The target was a COPA/B TPR domain-containing protein from Bilateria.

Target sequence: MVRNAKLVGQSIIAYLQKKGYPEVALHFVKDEKTRFSLALECGNIEIALEAAKALDDKNCWEKLGEVALLQGNHQIVEMCYQRTKNFDRLSFLYLITGNLEKLRKMMKIAEIRKDMSGHYQNALYLGDVAERVRILKNCGQSE

Starting nanobody (VHH), numbered sequentially along the chain like the target: EVQLVESGGGLVQAGGSLRLSCVASGINLSDNIMAWYRQPPGNERDWVATILDGITFEADSVKGRFTVSRDNAKNTLYLQMNSLEPEDTATYYCWDYDDDIWGQGTLVTVSS

Modelled complex:
Amino acid sequence: MVRNAKLVGQSIIAYLQKKGYPEVALHFVKDEKTRFSLALECGNIEIALEAAKALDDKNCWEKLGEVALLQGNHQIVEMCYQRTKNFDRLSFLYLITGNLEKLRKMMKIAEIRKDMSGHYQNALYLGDVAERVRILKNCGQSE
Amino acid sequence: EVQLVESGGGLVQAGGSLRLSCVASGINLSDNIMAWYRQPPGNERDWVATILDGITFEADSVKGRFTVSRDNAKNTLYLQMNSLEPEDTATYYCWDYDDDIWGQGTLVTVSS
Repeated sequence: MVRNAKLVGQSIIAYLQKKGYPEVALHFVKDEKTRFSLALECGNIEIALEAAKALDDKNCWEKLGEVALLQGNHQIVEMCYQRTKNFDRLSFLYLITGNLEKLRKMMKIAEIRKDMSGHYQNALYLGDVAERVRILKNCGQSE
Repeated sequence: EVQLVESGGGLVQAGGSLRLSCVASGINLSDNIMAWYRQPPGNERDWVATILDGITFEADSVKGRFTVSRDNAKNTLYLQMNSLEPEDTATYYCWDYDDDIWGQGTLVTVSS
């Protein structure tokens, strides 16, 4: 088996990994964009989170959210959905994790945003029949 | 007793900046939906911005100019107002949506 394919593009990462210090290598990378990408490739989601916070870039949050979701890290997924304003997935995350307090807050947020479909969706998740009826009456009942 | 106290208002020239503060006591802001509203003279109270956890959003009329934030360690909500226009003249209120508690307001006057 040719291990050379995993060492293509002899980099500072490959050098430090060869020396047996991959996690230490991540801590010495000064460029936050490089640090974020390296942390994700190494599967170090905690270092990736630190870099994402420093960059505060939508693309970084989206990539982190995808990796965190595959790992089942609900807390990091929540942060990513908040920062990217992915309200639909955030509400669904609260539903499947049983966080009814946050679900109610998402319904209030949807009302403030005047997002009628999101408002109805959160009311549906919460089983709030009276609120769903109120929303439908305002929409002219196009069911 | 829960209390919200706004500060930082005043007179500023058009194009200027101000930062409003809202200090809370008796509650922890970090878990609540917090908002800024404003009431221009002779008009109704208008929504400005809202924050919950890592979520922030602003009214279209102030988007790109105003930024809502909070400092959980100081239990303080902020509104950074840039590129101020005379139409921004209003009394600005801090609101705890979850507890339905309003501050007393702070007046912002933008002169041309």

All structures and shifts in binding were predicted by computation, and none was checked by experiment.

The first mutant was D31Q in the binder's CDR1, where Asp31 made a backbone hydrogen bond to target Lys105. As for binding, it was predicted to hold the target much as the starting design did. Gln31 made the same bond, probably because a main-chain contact depends little on the side chain. The starting design remained the current lead.

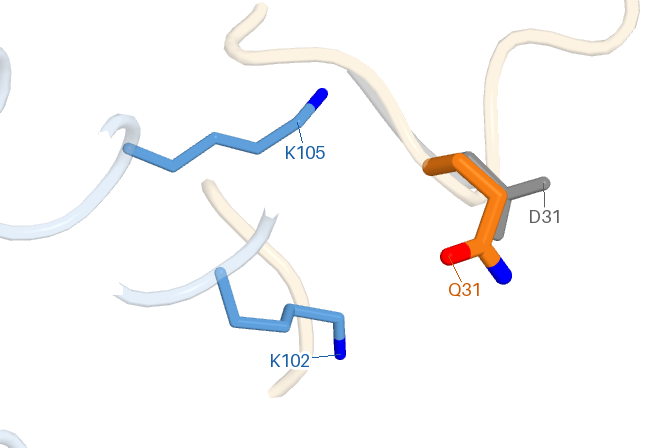
D31Q beside target Lys102 and Lys105, with the old side chain in gray, the new one in orange and target residues in blue. Only one of the repeated predictions is pictured each time, with dashes for its possible hydrogen bonds; only those that persist from model to model count as bonds in the text.

Next came G54L in CDR2, where the glycine backbone hydrogen-bonded to target Gln82. Basically, this pushed predicted binding upward. Leu54 lacked that bond but lay against target Met79, Gln82 and Arg83. Leucine likely helped by covering the methionine and the nonpolar stems of the other two, which glycine has no side chain to reach. G54L was carried forward.

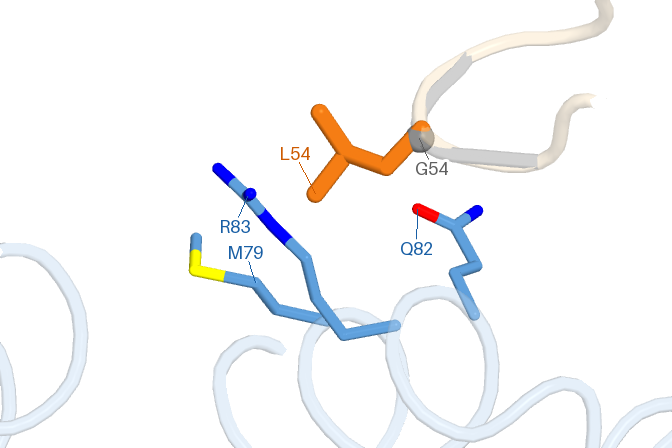
G54L with target Met79, Gln82 and Arg83.

N32A, D53Q and L54S went in together. Binder Asn32 only grazed target Lys105, and Leu54 covered the Met79 patch. Asp53 hydrogen-bonded to target Gln82 and formed a salt bridge with Lys102, while sitting near the like-charged Glu78. Here's what the trio did: it lowered predicted affinity sharply. Ala32 stayed marginal, Gln53 kept only the Gln82 bond, and Ser54 engaged Gln82 alone. Binder Ile33 also lost target Ile109, and binder Asp98 lost its bridge to Lys105. Giving up the leucine's packing plausibly contributed, but the blame could not be divided, and all three were dropped.

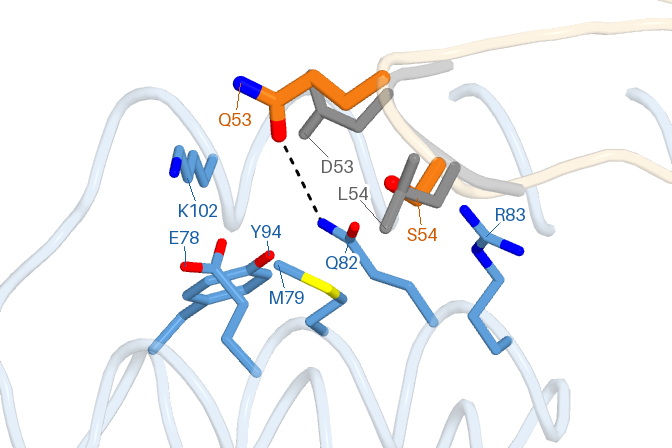
D53Q and L54S among target Glu78, Met79, Gln82, Arg83 and Lys102.

D31N returned to the binder aspartate whose backbone bonded to target Lys105. The prediction: essentially no change in binding. Asn31 preserved the bond, which suggested that a negative charge here added little, even beside a lysine. The current lead kept its aspartate.

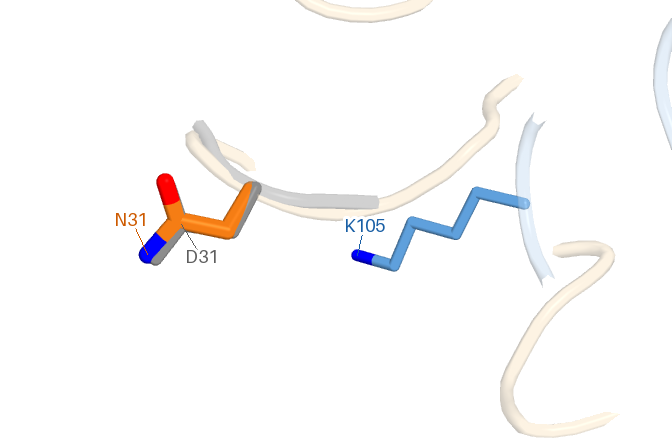
D31N next to target Lys105.

D53G removed the CDR2 side chain that reached target Gln82 and Lys102 and lay close to Glu78. This variant was expected to bind about as well as the current lead. Gly53 hardly met Gln82, although the binder's Leu54 backbone picked up a bond to it. Three other binder contacts disappeared: Leu54 with target Arg83, Tyr97 with Ile112, and Asp98 with Lys108. Relief from the Glu78 repulsion, along with the new bond, may have offset the losses. Asp53 stayed.

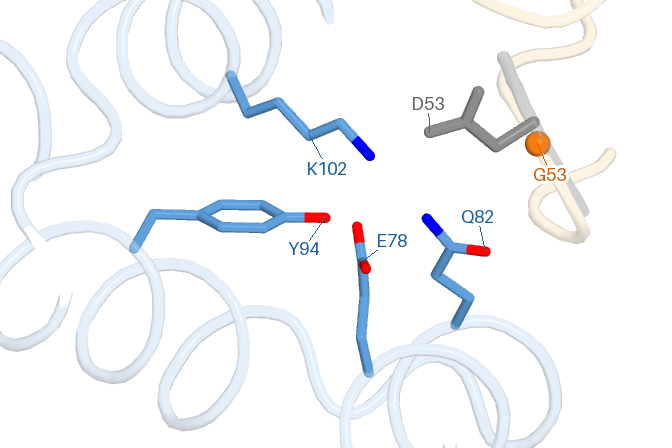
D53G with target Glu78, Gln82, Tyr94 and Lys102.

Another CDR2 mutant combined L52F, L54N and I55N. Leu52 had rested on target Lys105 and Ile109, Leu54 on the Met79 patch, and Ile55 on target Gln82, Phe87 and Ile109. The combined change hurt predicted binding and was discarded. Phe52 kept its partners and added target Lys102, but Asn54 merely brushed Gln82 and Asn55 retained only Phe87. Nearby, binder Phe57 traded target Ile112 for Phe87, while binder Trp47 and Thr56 gained contacts with Arg113 and Lys85, respectively. Swapping two greasy side chains for polar amides probably cost more than those additions returned.

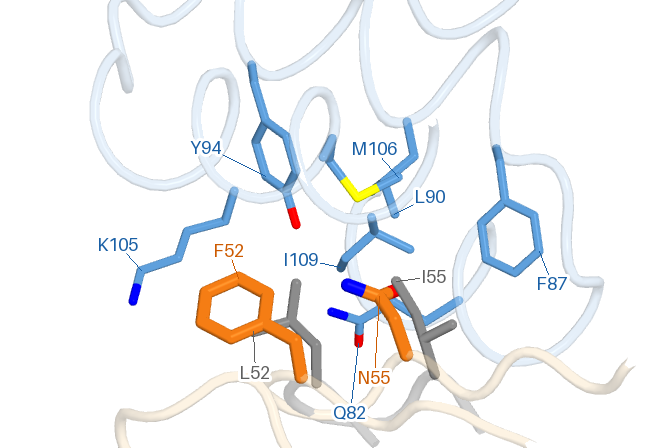
I55N and L52F with target Gln82, Phe87, Lys105, Met106 and Ile109.

L52I altered only the branching of the binder residue lying on target Lys105 and Ile109. Regarding affinity, the mutant was predicted to bind far more loosely than the current lead. No reliable bound arrangement emerged, so there were no contacts to explain the drop. One possibility is that isoleucine, which branches right beside the backbone, disturbed the shape or fit of CDR2. Leu52 was retained.

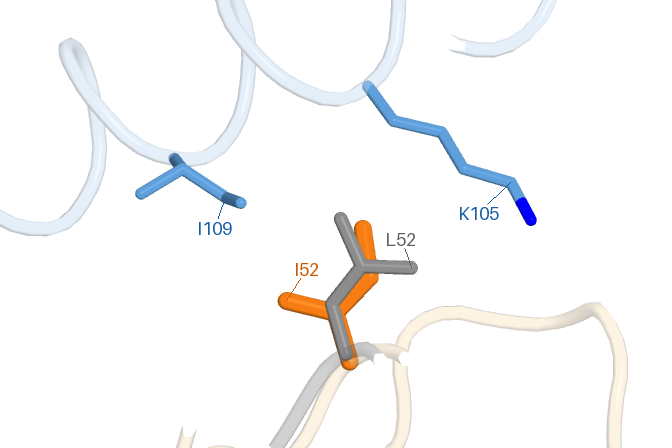
L52I alongside target Lys105 and Ile109.

I33L made the reverse swap in CDR1, where Ile33 sat against target Lys105, Lys108 and Ile109. In short, it moved computed binding upward. Leu33 touched the same residues, and the differences appeared around it. Binder Trp95 now met target Lys108, and target Gln82 gained packing from Asp53 and a backbone bond from Leu54. Binder Tyr97 lost Ile112, and Asp98 lost its Lys108 bridge. Leucine's shape may have let the loops settle better on the target helices. This mutant became the current lead, carrying G54L and I33L.

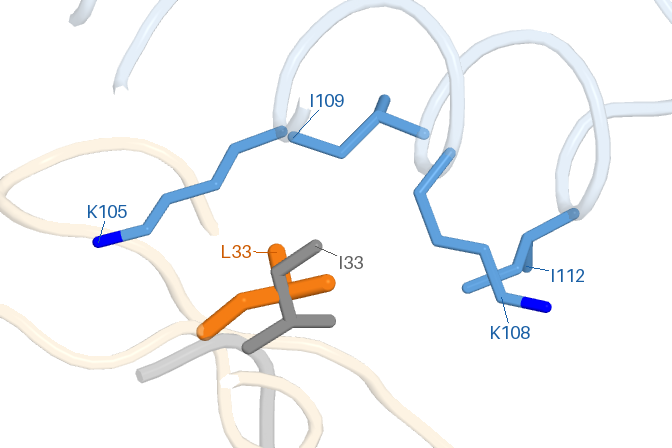
I33L with target Lys105, Lys108, Ile109 and Ile112.

F57I replaced a CDR2 ring that contacted target Ile109, Ile112 and Arg113. Here's what that did in the model: it left affinity about where it was. Ile57 kept Arg113 and took up target Phe87 in place of the two isoleucines. One hydrophobic contact seemed to substitute for another, so the ring looked dispensable, though the replacement was not adopted.

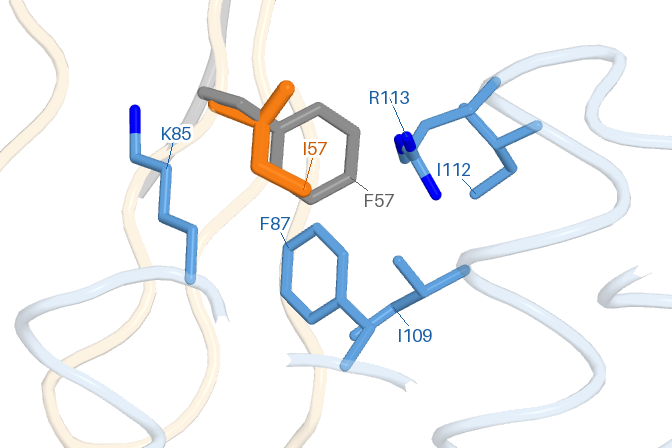
F57I with target Phe87, Ile109, Ile112 and Arg113.

D31N was then tried in the Leu33 background, with Asp31 still bonded through its backbone to target Lys105. The computed verdict: no real change in binding. The bond again survived, consistent with a main-chain role for this position, and the current lead stood.

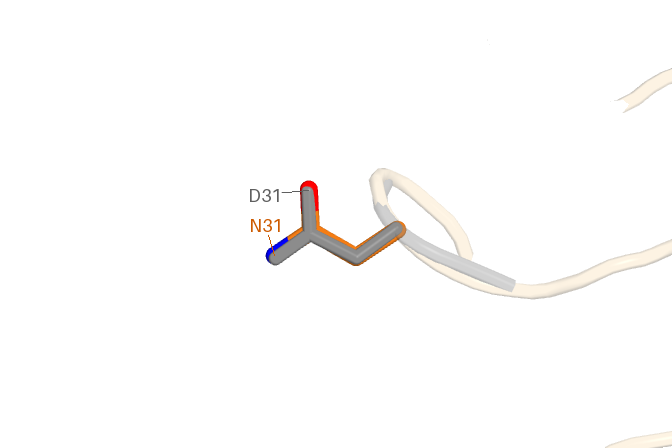
D31N on the binder, with no target residue near enough to be drawn.

N32V, T50R and D98E spanned all three CDRs. Asn32 and Thr50 made only glancing contact with target Lys105 and Ile112, respectively, while Asp98 bridged to target Lys105 near the like-charged Glu101. The variant was predicted to bind far less avidly than the current lead. Arg50 leaned on Ile112 and binder Phe57 reached Phe87, but Glu98 made no salt bridge, and binder Leu33 lost its hold on Lys105, Lys108 and Ile109. That suggested CDR1 had been displaced from the helix, although no single replacement could be held responsible. None was kept.

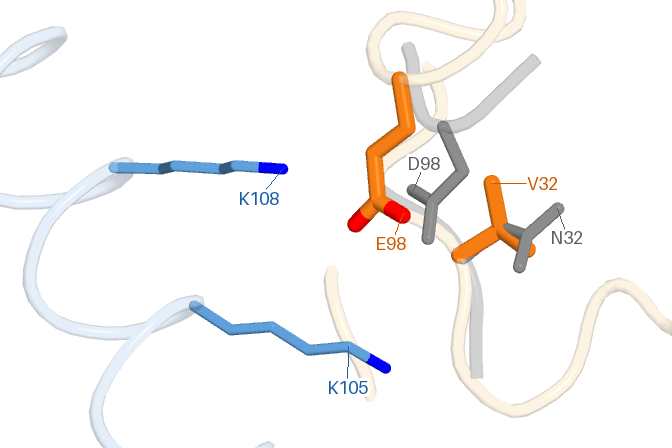
D98E and N32V near target Lys105 and Lys108, with the old binder laid onto the new pose.

N28T changed a CDR1 residue that had no consistent contact with the target. The change was neutral for predicted binding. Thr28 found no steady partner either, presumably because the position lay outside the binding surface, and Asn28 stayed.

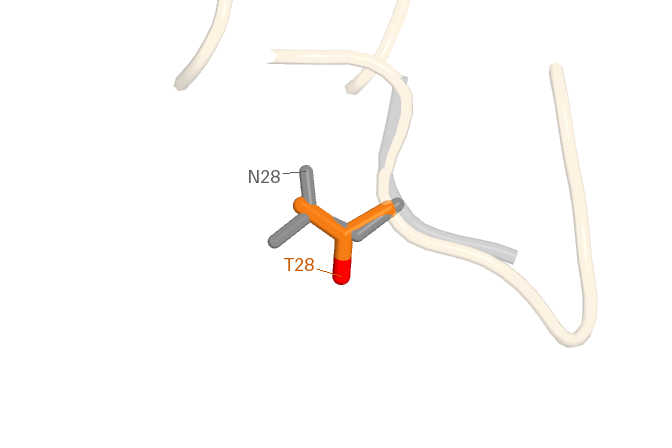
N28T on the binder, with no target residue close enough to show.

The next mutant brought together D31N, I55L and F57V. Asp31 had its backbone bond to target Lys105, Ile55 now touched target Gln82 and Phe87, and Phe57 lay on Ile109, Ile112 and Arg113. On this binder, the set was predicted to give a tighter hold on the target. Asn31 kept the bond, Leu55 added target Lys85 and Met106 to its contacts, and Val57 settled against Phe87 and Arg113. Binder Glu58 gained a salt bridge to Lys85 and framework Trp47 reached Arg113, while Asp53 lost its packing against Gln82.

Since D31N alone had been neutral, a better fit of positions 55 and 57 around target Phe87 seemed the likelier explanation, but neither I55L nor F57V was tested separately. All three entered the current lead.

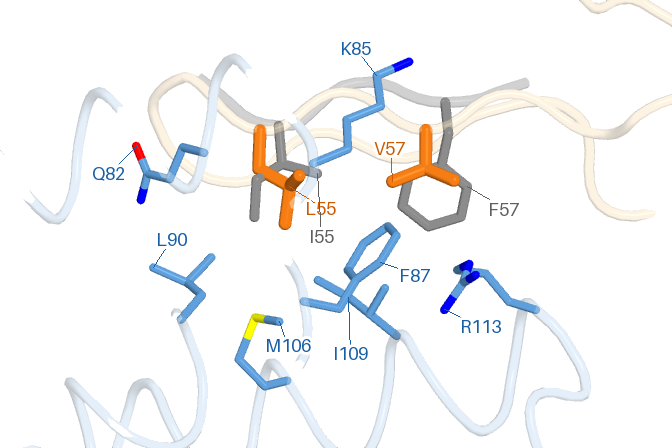
I55L and F57V with target Gln82, Lys85, Phe87, Met106 and Arg113.

V57I added one carbon to the binder side chain touching target Phe87 and Arg113. Basically, predicted binding went nowhere. Ile57 held the same partners, binder Leu52 gained target Lys102, and the Glu58 bridge to Lys85 disappeared. The site appeared tolerant of hydrophobic residues of different sizes, and that bridge did not look essential. Val57 remained.

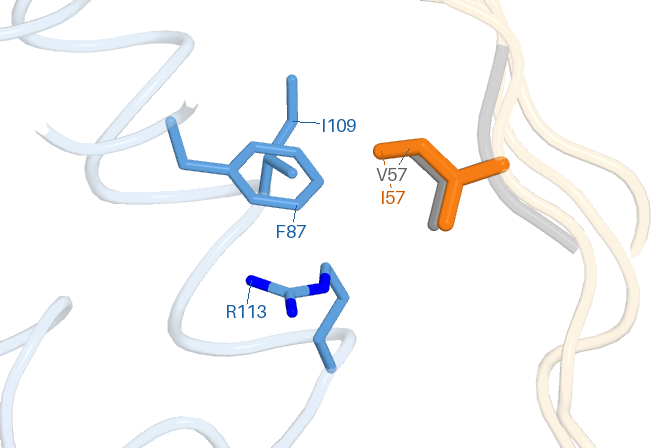
V57I beside target Phe87, Ile109 and Arg113.

In CDR3, Y97N replaced a tyrosine lying along target Lys105 and Lys108. Here's the computed effect: affinity stayed roughly unchanged. Asn97 only skimmed Lys108, so the contacts alone did not explain the tolerance. Perhaps a ring resting on flexible lysines had contributed little to begin with. The current lead kept Tyr97.

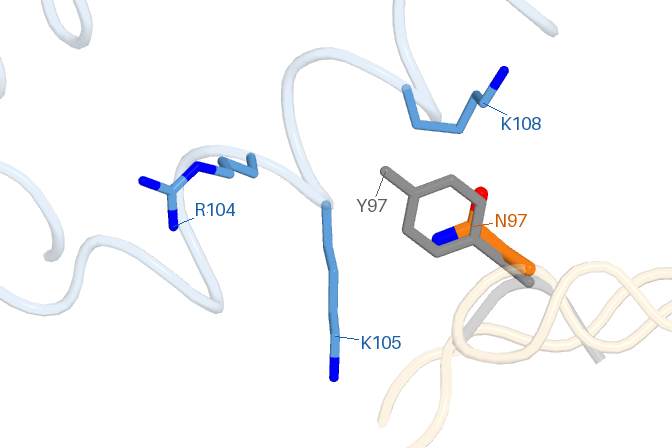
Y97N with target Arg104, Lys105 and Lys108.

L55N changed the CDR2 leucine nestled among target Gln82, Lys85, Phe87 and Met106. The modelled result: a worse binder. Asn55 still met Gln82 and Phe87 but let go of the other two. Binder Leu54 lost a backbone bond to target Arg83 and Glu58 lost its bridge, although Thr50 gained contact with target Ile112. Asparagine is close to leucine in shape, so the likely problem was placing a polar amide against a largely nonpolar patch. Leu55 stayed.

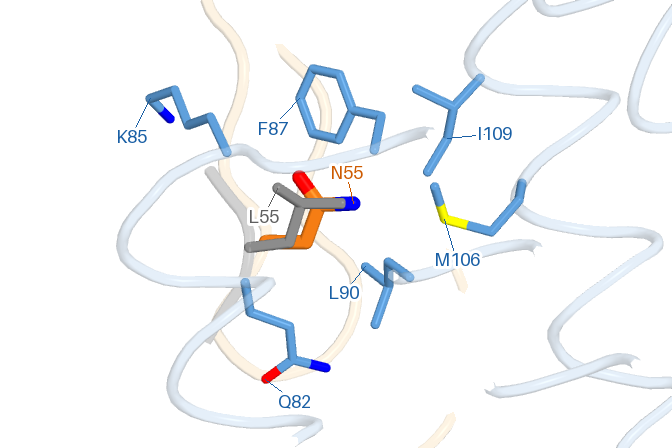
L55N among target Gln82, Lys85, Phe87, Leu90 and Met106.

L54Q, L55H and D98Y were tried as a set. Leu54 covered target Met79, Gln82 and Arg83, with backbone bonds to the latter two, Leu55 occupied the Phe87 and Met106 patch, and Asp98 paired with target Lys105. This variant was expected to bind far less avidly than the current lead and was set aside. It could not be placed on the target with confidence, leaving its contacts unknown. Making both leucines more polar while removing a salt bridge may have weakened too many anchors at once.

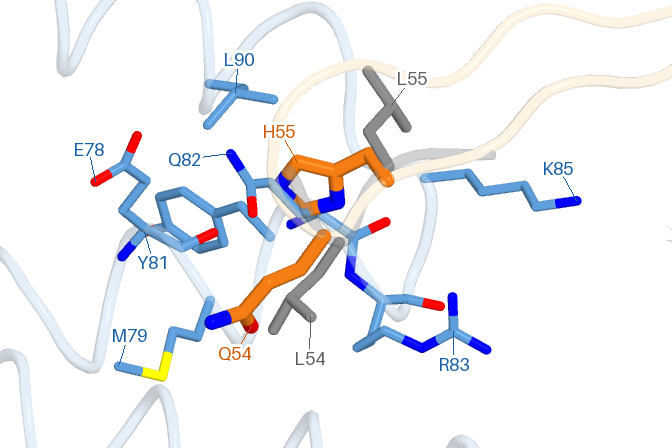
L55H and L54Q near target Met79, Gln82, Arg83 and Lys85, with the variant laid onto the earlier design's pose.

The best design overall carried D31N, I33L, G54L, I55L and F57V. It was predicted to bind far better than the starting nanobody, with a confidently modelled interface.

Final sequence: EVQLVESGGGLVQAGGSLRLSCVASGINLSNNLMAWYRQPPGNERDWVATILDLLTVEADSVKGRFTVSRDNAKNTLYLQMNSLEPEDTATYYCWDYDDDIWGQGTLVTVSS

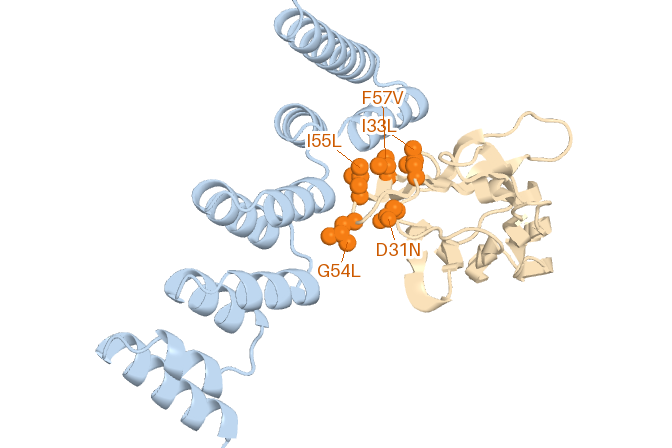
The whole final complex, with the target in pale blue, the binder in pale orange and side chains that differ from the start as orange spheres.

For this target, the predictions favored well-shaped aliphatic side chains laid against its helices, mostly from CDR2. That meant binder Leu54 on target Met79, Gln82 and Arg83, Leu55 against Phe87 and Met106, and Leu52 and Leu33 on the face bearing Lys105 and Ile109. Shape counted as well as greasiness, since leucine beat isoleucine in single swaps at both 33 and 52. Binder position 57, beside target Arg113, accepted phenylalanine, isoleucine or valine. Binder Trp47 and Trp95 added packing, and Asp98 supplied a negative partner for target Lys105, though none of these three was tested alone.

The predictions were largely indifferent to the single replacements tried at binder positions 28, 31, 53 and 97. They argued against isoleucine at 52 and asparagine at 55. With less certainty about the individual causes, they also disfavored combinations that made position 54 polar or replaced Asp98, and any that pulled Leu33 off its helix.